# Substitutions in a nanobody against a DUF177 protein

The surface this nanobody covers is a stretch of strands and adjoining loops, where leucine and valine side chains lie among charged and polar ones. It belongs to the target, a DUF177 domain-containing protein from Bacteria candidate phyla. Every structure and binding effect described here is computed, and none has been measured.

Target sequence: MKVDVSKLISKEVSATSEHGLDEEVAIPDRNSAQIQGKVLLTRLDQSILAKFDITASLNLNCDKCLESFREQLPLSFDREYSLVPSDDPEVLAVGDGELDTDLAIAQEVSISLPLQVVCKPDCKGLDPTTGENLNLTEA

Starting nanobody: QVQLAESGGGLVQPGGSLRLSCSASGGFDNSYYTGWYRQAPGKQRELVASISNGISGSTNYADSVKGRFTISRDNVEKRVYLEMNNLKPEDTAVYYCNALIDFEFYWGQGTQVTVSS

Modelled complex:
Amino acid sequence: MKVDVSKLISKEVSATSEHGLDEEVAIPDRNSAQIQGKVLLTRLDQSILAKFDITASLNLNCDKCLESFREQLPLSFDREYSLVPSDDPEVLAVGDGELDTDLAIAQEVSISLPLQVVCKPDCKGLDPTTGENLNLTEA
Amino acid sequence: QVQLAESGGGLVQPGGSLRLSCSASGGFDNSYYTGWYRQAPGKQRELVASISNGISGSTNYADSVKGRFTISRDNVEKRVYLEMNNLKPEDTAVYYCNALIDFEFYWGQGTQVTVSS
């Protein structure tokens, strides 16, 4: 989401604004995530500090049984956005009075996913001989 | 609650030097931002200098103090300093530190700096 921060920039240090997030964000090497929550922006003298409280919902494939399932990730994190130009490509910056939340969210979702994704804690996986989903054979 | 305390103010002649210190009851390890502000009689409070623990650990100075004042942080002593050199009568003010700790701003009570012959 692009947030207009020109009014916040004109205010003194310590000023805040809160914005709702309800959007879809592309996640590298994954399906898009649906984002719901809020971001609190705090004006500093050369930056804006963003505190995110969001839930990311996305479709994943289970690494044990291969079934598609929907995962919800509650995420609470902060990111600093520079008001001063920087040559460092890893520095998030405000451009033309706009703060873009998408890259920060995509990065945090990517690092929050486990290396092995499972649909449920007690997933039985596949039969090593037949390849059948063992979760479906229980009454 | 965090408590901020300033020290090091006083009376000094033009051209003199002072070192202000700000302490926080829990230290500055959790501080994203610390700044020094000043307020002269009949004027609005203004930024003097700031230091952040952000991407670059950057410092910022008001134009009126660049080259004369230096902000620094000492995590061992749990203090933030403002070193003021070549002081001028227009630097006369109450100096306040502030800090953003756990997403809340705290202000000290202030310390008087008077630059006079």
């Amino acid at each position: 989401m692009k947030v207009d921060v020109s009014k916040l920039i004109s205010k003194e240090v310590s000023a805040t604004s809160e914005h709702g997030l309800d959007e879809e964000v592309a996640i590298p090497d994954r399906n898009s995530a649906q984002i719901q929550g809020k971001v609190l922006l705090t004006r500093l003298d050369q930056s804006i500090l963003a505190k995110f409280d969001i839930t990311a919902s996305l479709n994943l494939n289970c690494d044990k049984c291969l079934e598609s399932f929907r995962e919800q990730l509650p995420l609470s994190f902060d990111r600093e956005y520079s008001l001063v130009p920087s040559d460092d490509p890893e520095v998030l910056a405000v451009g033309d009075g706009e703060l873009d939340t998408d890259l920060a969210i995509a990065q945090e979702v990517s690092i929050s996913l486990p290396l092995q994704v499972v649909c449920k804690p007690d997933c039985k996986g596949l039969d090593p001989t037949t390849g059948e989903n063992l979760n479906l054979t229980e009454a | 609650q965090v408590q901020l305390a300033e020290s090091g103010g006083g009376l000094v002649q033009p051209g003199g030097s002072l070192r202000l210190s700000c302490s926080a009851s829990g230290g500055f390890d959790n501080s994203y931002y610390t700044g020094w502000y000043r307020q002269a009689p009949g004027k609005q409070r203004e930024l003097v200098a700031s230091i952040s623990n952000g991407i670059s650990g950057s410092t910022n100075y008001a134009d009126s103090v660049k080259g004369r004042f230096t902000i620094s942080r000492d995590n061992v002593e749990k203090r933030v300093y403002l070193e003021m050199n070549n002081l001028k009568p227009e630097d006369t003010a109450v100096y306040y530190c502030n800090a953003l700790i756990d997403f809340e701003f705290y202000w000290g009570q202030g310390t008087q700096v008077t630059v006079s012959s």

Residues are numbered sequentially along each chain, without an antibody numbering scheme. Each step makes substitutions in the parent, the best binder so far, and is compared with it.

1. Q: The binder's F105, in CDR3, rests against the target's V13, S14, T42 and L44. What does F105P do? A: It ranks worse, and the model no longer places the binder reliably. Proline takes away a broad aromatic face and constrains the backbone, either of which could unsettle the loop on this partly hydrophobic patch.

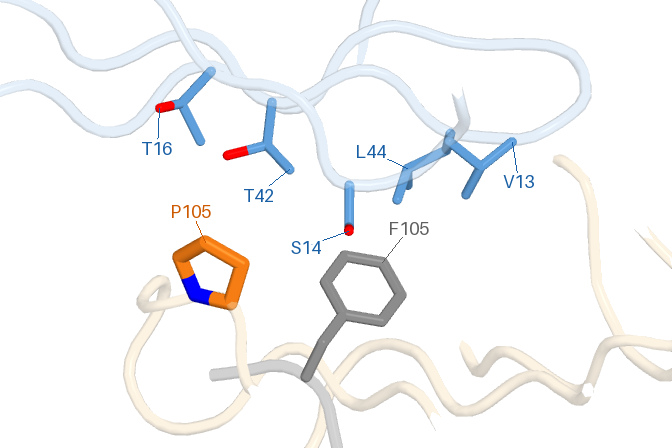
F105P near the target's V13, S14, T42 and L44, with the old side chain in gray, the new one in orange and target residues in blue. Each close-up shows one of several predicted models, with close polar atoms joined by dashes; some don't hold up in repeat predictions, and the text doesn't count them.

2. Q: In CDR2, the binder's S50 hydrogen-bonds to the target's D45. How does S50I fare? A: Predicted binding is sharply reduced, with no dependable pose. Isoleucine has no hydroxyl, and it probably pushes a branched hydrocarbon against a carboxylate that needs polar partners.

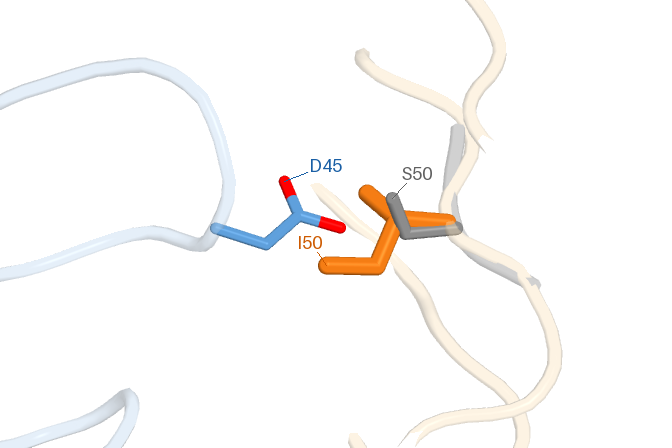
S50I beside the target's D45, overlaid on the parent's pose.

3. Q: What happens with Y32M/Y33I/F105Y? In CDR1, the binder's Y32 contacts the target's L49, while Y33 lies against V13, L44 and D45 and hydrogen-bonds to D45. F105 covers the neighboring patch. A: The set is computed to be highly unfavorable, and the binder's position becomes uncertain. Losing the Y33 hydrogen bond is a plausible cause, but the three effects cannot be separated.

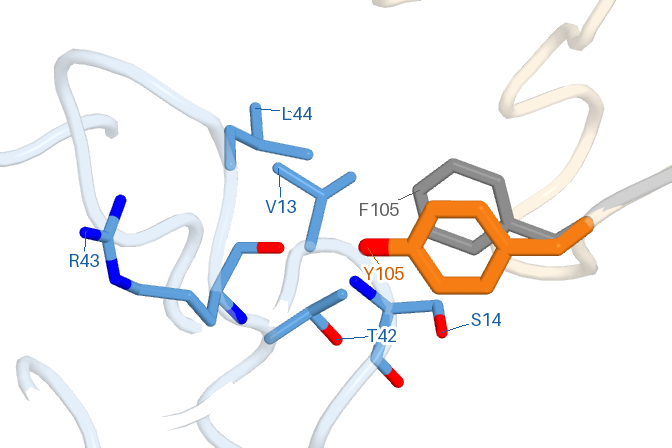
F105Y with the target's V13, S14, T42 and L44, overlaid on the parent's pose.

4. Q: What about Y33D alone, replacing the tyrosine that meets the target's V13, L44 and D45? A: This is predicted to destabilize the complex, and no clear binding mode emerges. Aspartate is too short to reproduce the ring's packing, and its negative charge likely repels the target's D45.

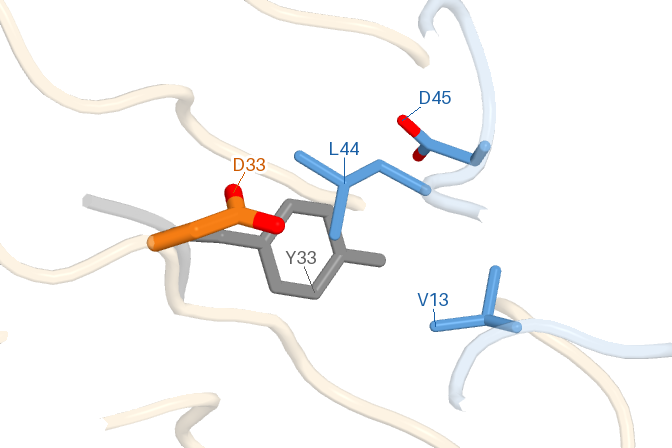
Y33D near the target's V13, L44 and D45, overlaid on the parent's pose.

5. Q: Y32M/Y33L/F103E changes both CDR1 tyrosines and the binder's F103, a CDR3 residue lying on the target's L49, K51 and D78. What is the result? A: The variant ranks far worse and has no settled placement. Three rings disappear together. Glutamate might pair with the target's K51, but it would also sit near the acidic D78, and leucine cannot hydrogen-bond to D45.

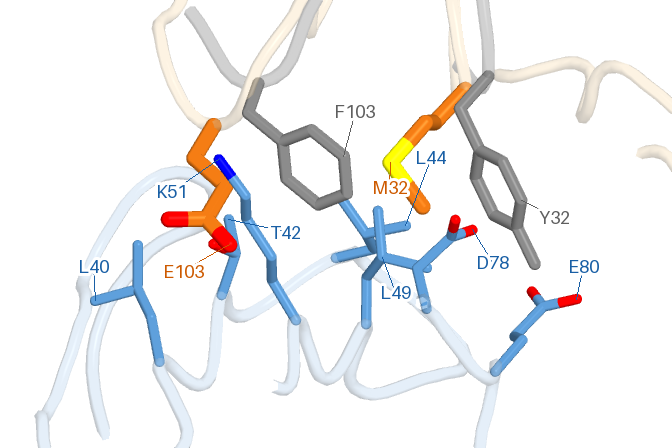
F103E and Y32M near the target's L44, L49, K51 and D78, overlaid on the parent's pose.

6. Q: The binder's I55, in CDR2, touches the target's V91 and makes a backbone hydrogen bond to E80. How does Y33H/I55V/F105Y do, changing it along with the two rings beside the target's V13 and L44? A: It is predicted to be very damaging, leaving the pose unresolved. Each substitution looks conservative, but histidine has less reach than tyrosine, valine is shorter than isoleucine, and tyrosine adds a polar tip. Which matters most is unknown.

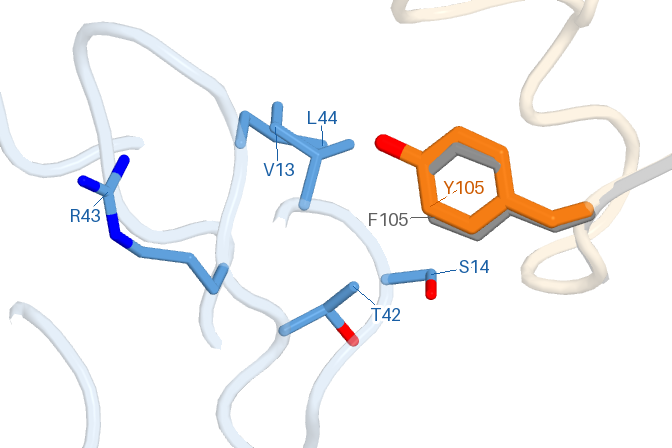
F105Y by the target's V13, S14, T42 and L44, overlaid on the parent's pose.

7. Q: What does I55L do to the residue that meets the target's E80 and V91? A: Predicted binding is essentially unchanged, and the parent stays. Leucine keeps the backbone hydrogen bond to E80 but loses the V91 contact, which suggests that this bit of packing contributes little.

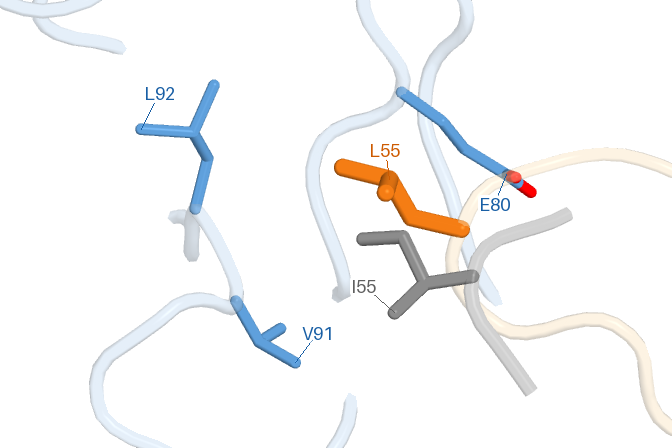
I55L with the target's E80, V91 and L92.

8. Q: F103Q puts an amide where the binder's ring covers the target's L49, K51 and D78. How does it compare? A: It is predicted to be tolerated, ranking about level with the parent, which is retained. Glutamine touches only K51. Elsewhere, the binder's framework R45 gains a salt bridge to the target's E12, which may offset the lost packing.

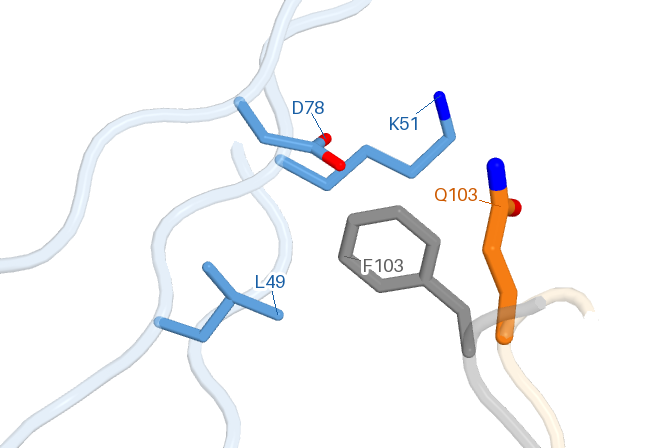
F103Q with the target's L49, K51 and D78.

9. Q: The binder's L100, in CDR3, grazes the target's L44 and L49. What follows from S50G/L100E/F105L, which also alters the serine bonded to the target's D45 and the ring on V13 and L44? A: The combination is predicted to destabilize the complex severely, and no trustworthy pose is found. It removes a hydroxyl, puts a charge near two leucines and shrinks a packing residue. Any of these could contribute.

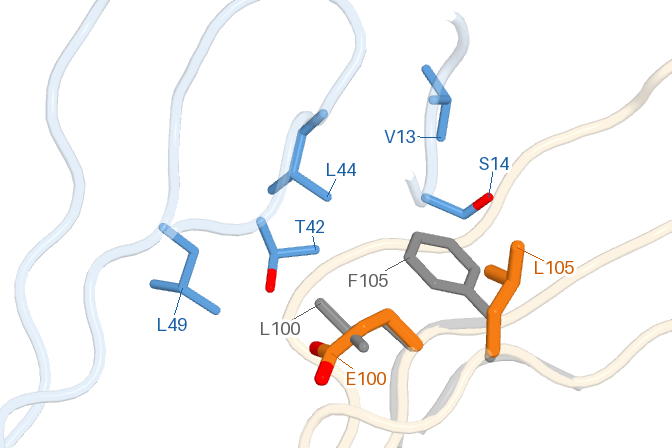
F105L and L100E near the target's V13, T42, L44 and L49, overlaid on the parent's pose.

10. Q: In CDR2, the binder's S52 only brushes the target's E80. What is the effect of S52W? A: It ranks far worse, without a convincing docked arrangement. A residue with little contact need not have free space around it, and the bulky indole probably crowds the target or distorts its own loop.

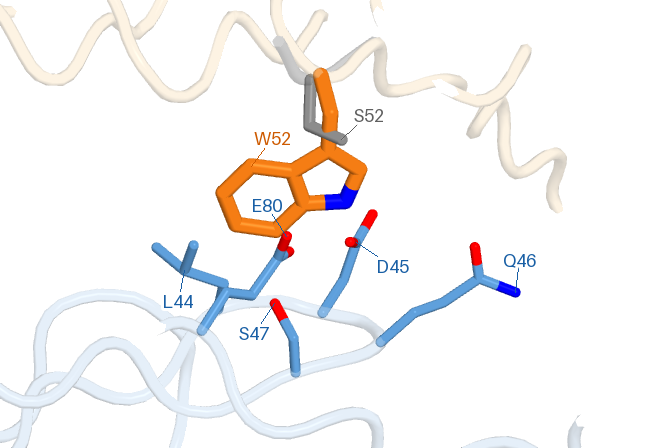
S52W near the target's D45, Q46, S47 and E80, overlaid on the parent's pose.

11. Q: F103Y adds a hydroxyl to the ring lying on the target's L49, K51 and D78. How does it rank? A: It ranks better and becomes the parent. Tyrosine stays against K51 and D78 and hydrogen-bonds to D78, though the L49 contact drops out. The salt bridge from the binder's R45 to the target's E12 also appears. Since that bridge came with glutamine too, without a gain, the new hydrogen bond is the likelier explanation.

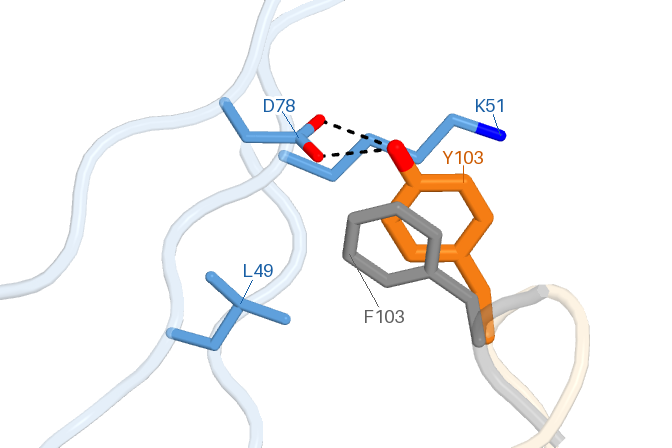
F103Y with the target's L49, K51 and D78.

12. Q: What does N53F/G54R/I55R do to CDR2? The binder's N53 has no steady target contact, and G54 just reaches the target's E80. In this parent, I55 lies against E80 and S82 and keeps its backbone bond to E80. A: Predicted binding is improved, and all three substitutions are carried forward. R54 forms a salt bridge with the target's D78, F53 makes no lasting contact, and R55 only skims V91, without the backbone bond. The binder's framework W107 gains contact with the target's V13, while Y33 loses its hydrogen bond to D45. Positive charge plausibly suits this acidic edge, but no substitution can be credited individually.

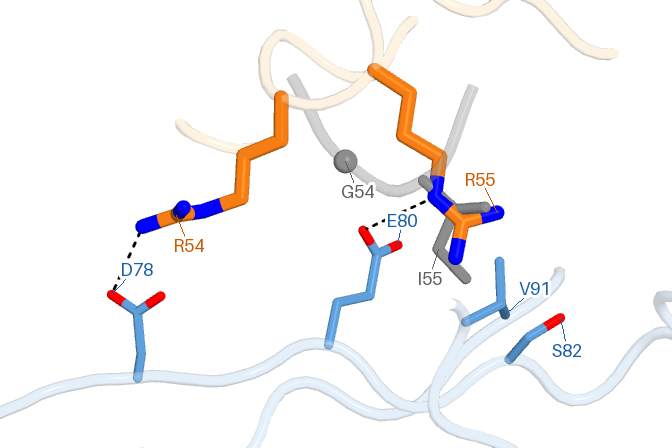
I55R and G54R near the target's D78, E80, S82 and V91, with the old binder overlaid on the new pose.

13. Q: The binder's Y33 now rests on the target's L44 and D45, S50 bonds to D45, and L100 contacts T42. How does Y33G/S50T/L100E fare? A: It is computed to be strongly unfavorable, with no reliable placement. Threonine keeps a hydroxyl, but glycine removes the whole tyrosine side chain and glutamate brings charge to a largely uncharged patch. The result says little about threonine itself.

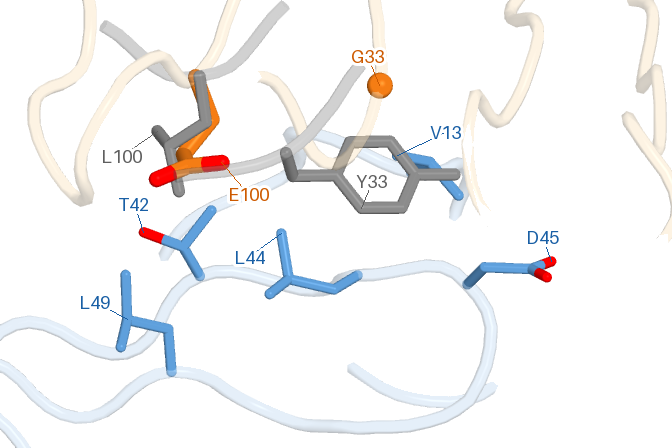
L100E and Y33G near the target's T42, L44, D45 and L49.

14. Q: The binder's Y32 sits against the target's L49. What comes of Y32L? A: The substitution is predicted to be advantageous and joins the parent. Leucine touches the target's L49 and D78 only lightly, and the binder's L100 loses its packing against T42. These contacts do not explain the gain, although a smaller side chain might let its neighbors settle more comfortably.

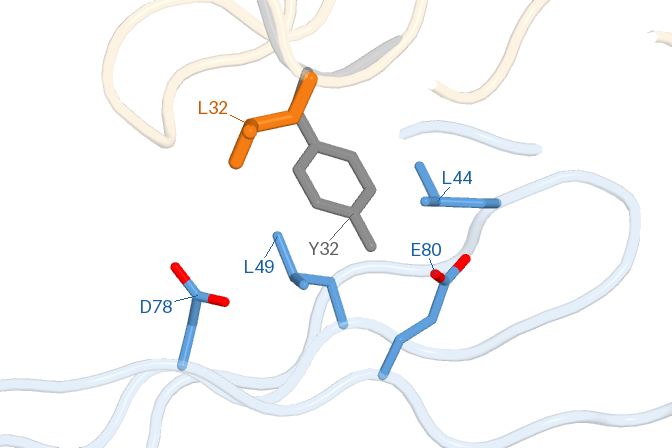
Y32L with the target's L44, L49, D78 and E80.

15. Q: In this parent, the binder's Y103 covers the target's L49, K51 and D78 and hydrogen-bonds to D78. What does Y103R do? A: Predicted binding is greatly reduced, and the pose becomes uncertain. Arginine could in principle pair with D78, but it would lie near the target's K51, and the binder's R54 already engages D78. Crowded positive charge may be the problem, since neutral glutamine was tolerated here in an earlier parent.

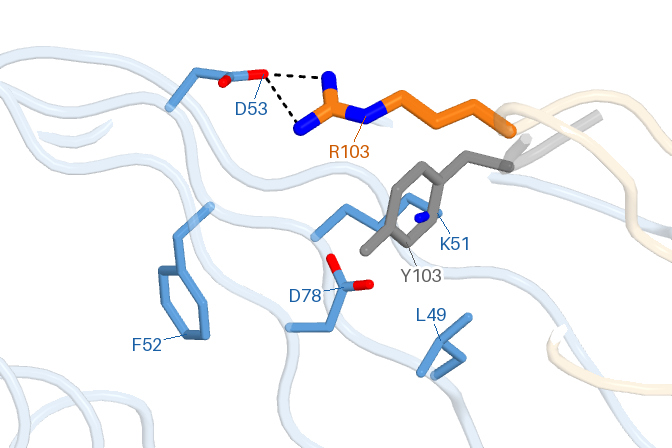
Y103R near the target's L49, K51, D53 and D78.

16. Q: The binder's Y33 rests on the target's L44 and again bonds to D45, as does S50, while L100 lightly touches T42, L44 and L49. What is the outcome of Y33L/S50G/L100R? A: It ranks far below the parent, and the model cannot settle on a pose. Both hydroxyls serving D45 are removed, and a long cation arrives near hydrophobic residues. The blame may well be shared.

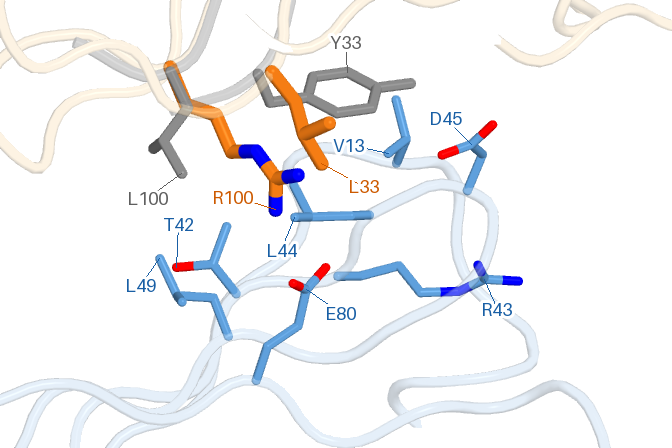
L100R and Y33L near the target's T42, L44, D45 and L49, overlaid on the parent's pose.

17. Q: How does L32F/S50E/F105L compare? The binder's L32 grazes the target's L49 and D78, S50 bonds to D45, and F105 lies on V13, S14 and L44. A: The trio is predicted to be severely damaging, with no well-defined complex. Glutamate facing the target's D45 is an obvious suspect, though added bulk at 32 and the lost ring at 105 could also matter.

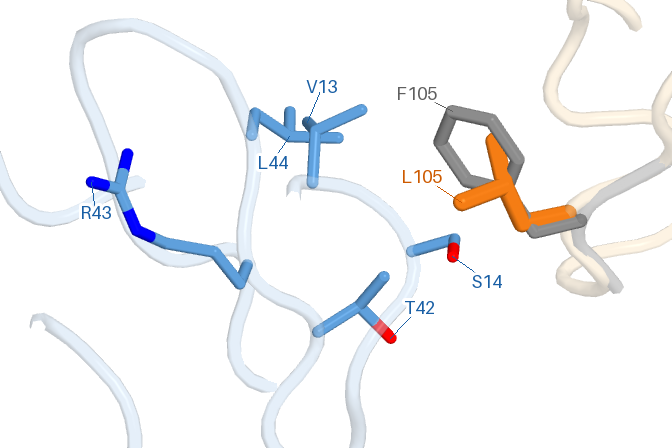
F105L near the target's V13, S14, T42 and L44, overlaid on the parent's pose.

18. Q: Y103F restores the binder's original residue where tyrosine covers the target's L49, K51 and D78 and bonds to D78. What happens? A: It ranks worse, so tyrosine stays. Phenylalanine keeps the same packing partners but lacks the hydrogen bond. Together with step 11, this points to the hydroxyl as the source of tyrosine's predicted advantage.

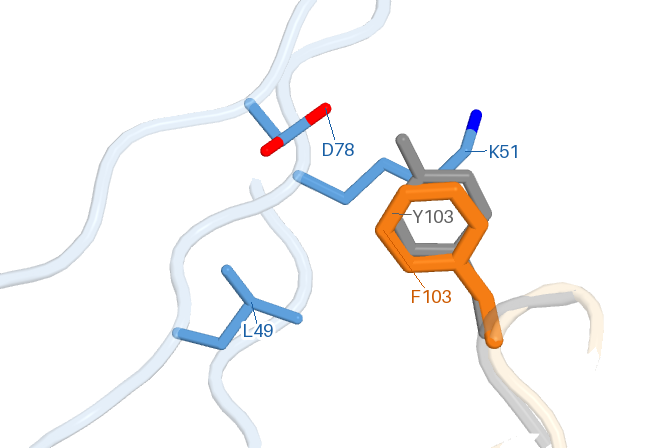
Y103F with the target's L49, K51 and D78.

The best design overall is the one from step 14, carrying Y32L/N53F/G54R/I55R/F103Y. It ranks far better than the starting nanobody, and its predicted interface is of moderate confidence.

Final nanobody: QVQLAESGGGLVQPGGSLRLSCSASGGFDNSLYTGWYRQAPGKQRELVASISFRRSGSTNYADSVKGRFTISRDNVEKRVYLEMNNLKPEDTAVYYCNALIDYEFYWGQGTQVTVSS

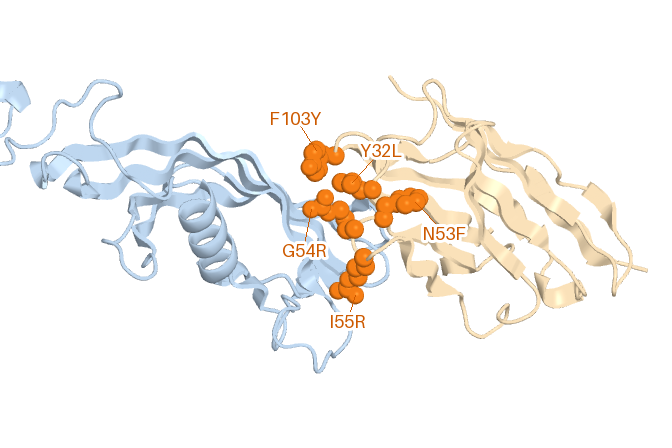
The final complex, with the target in pale blue, the binder in pale orange and side chains that differ from the start as orange spheres.

So what does this target want? Around its D45, the predictions favor neutral hydrogen-bond donors: the binder's Y33, which also lies on the target's L44, the small S50, and framework N60, with the binder's L47 packed alongside. On the target's V13, S14 and L44 they favor keeping F105. The binder's framework extends this contact, with Y37 and W107 on the target's V13, W107 bonded to S14, and R45 paired with E12.

At the target's L49, K51 and D78, the predictions favor tyrosine at binder position 103, supplying both a ring and a hydroxyl. They also favor the arginine-bearing CDR2, in which R54 pairs with the target's D78, although that loop's substitutions were only assessed together. Leucine is preferred to tyrosine at binder position 32.

The substitutions to avoid in the binder, by these predictions, are aspartate at 33, isoleucine at 50, tryptophan at 52, arginine at 103 and proline at 105. Charged residues at 100 also deserve caution, though they appeared only alongside other changes.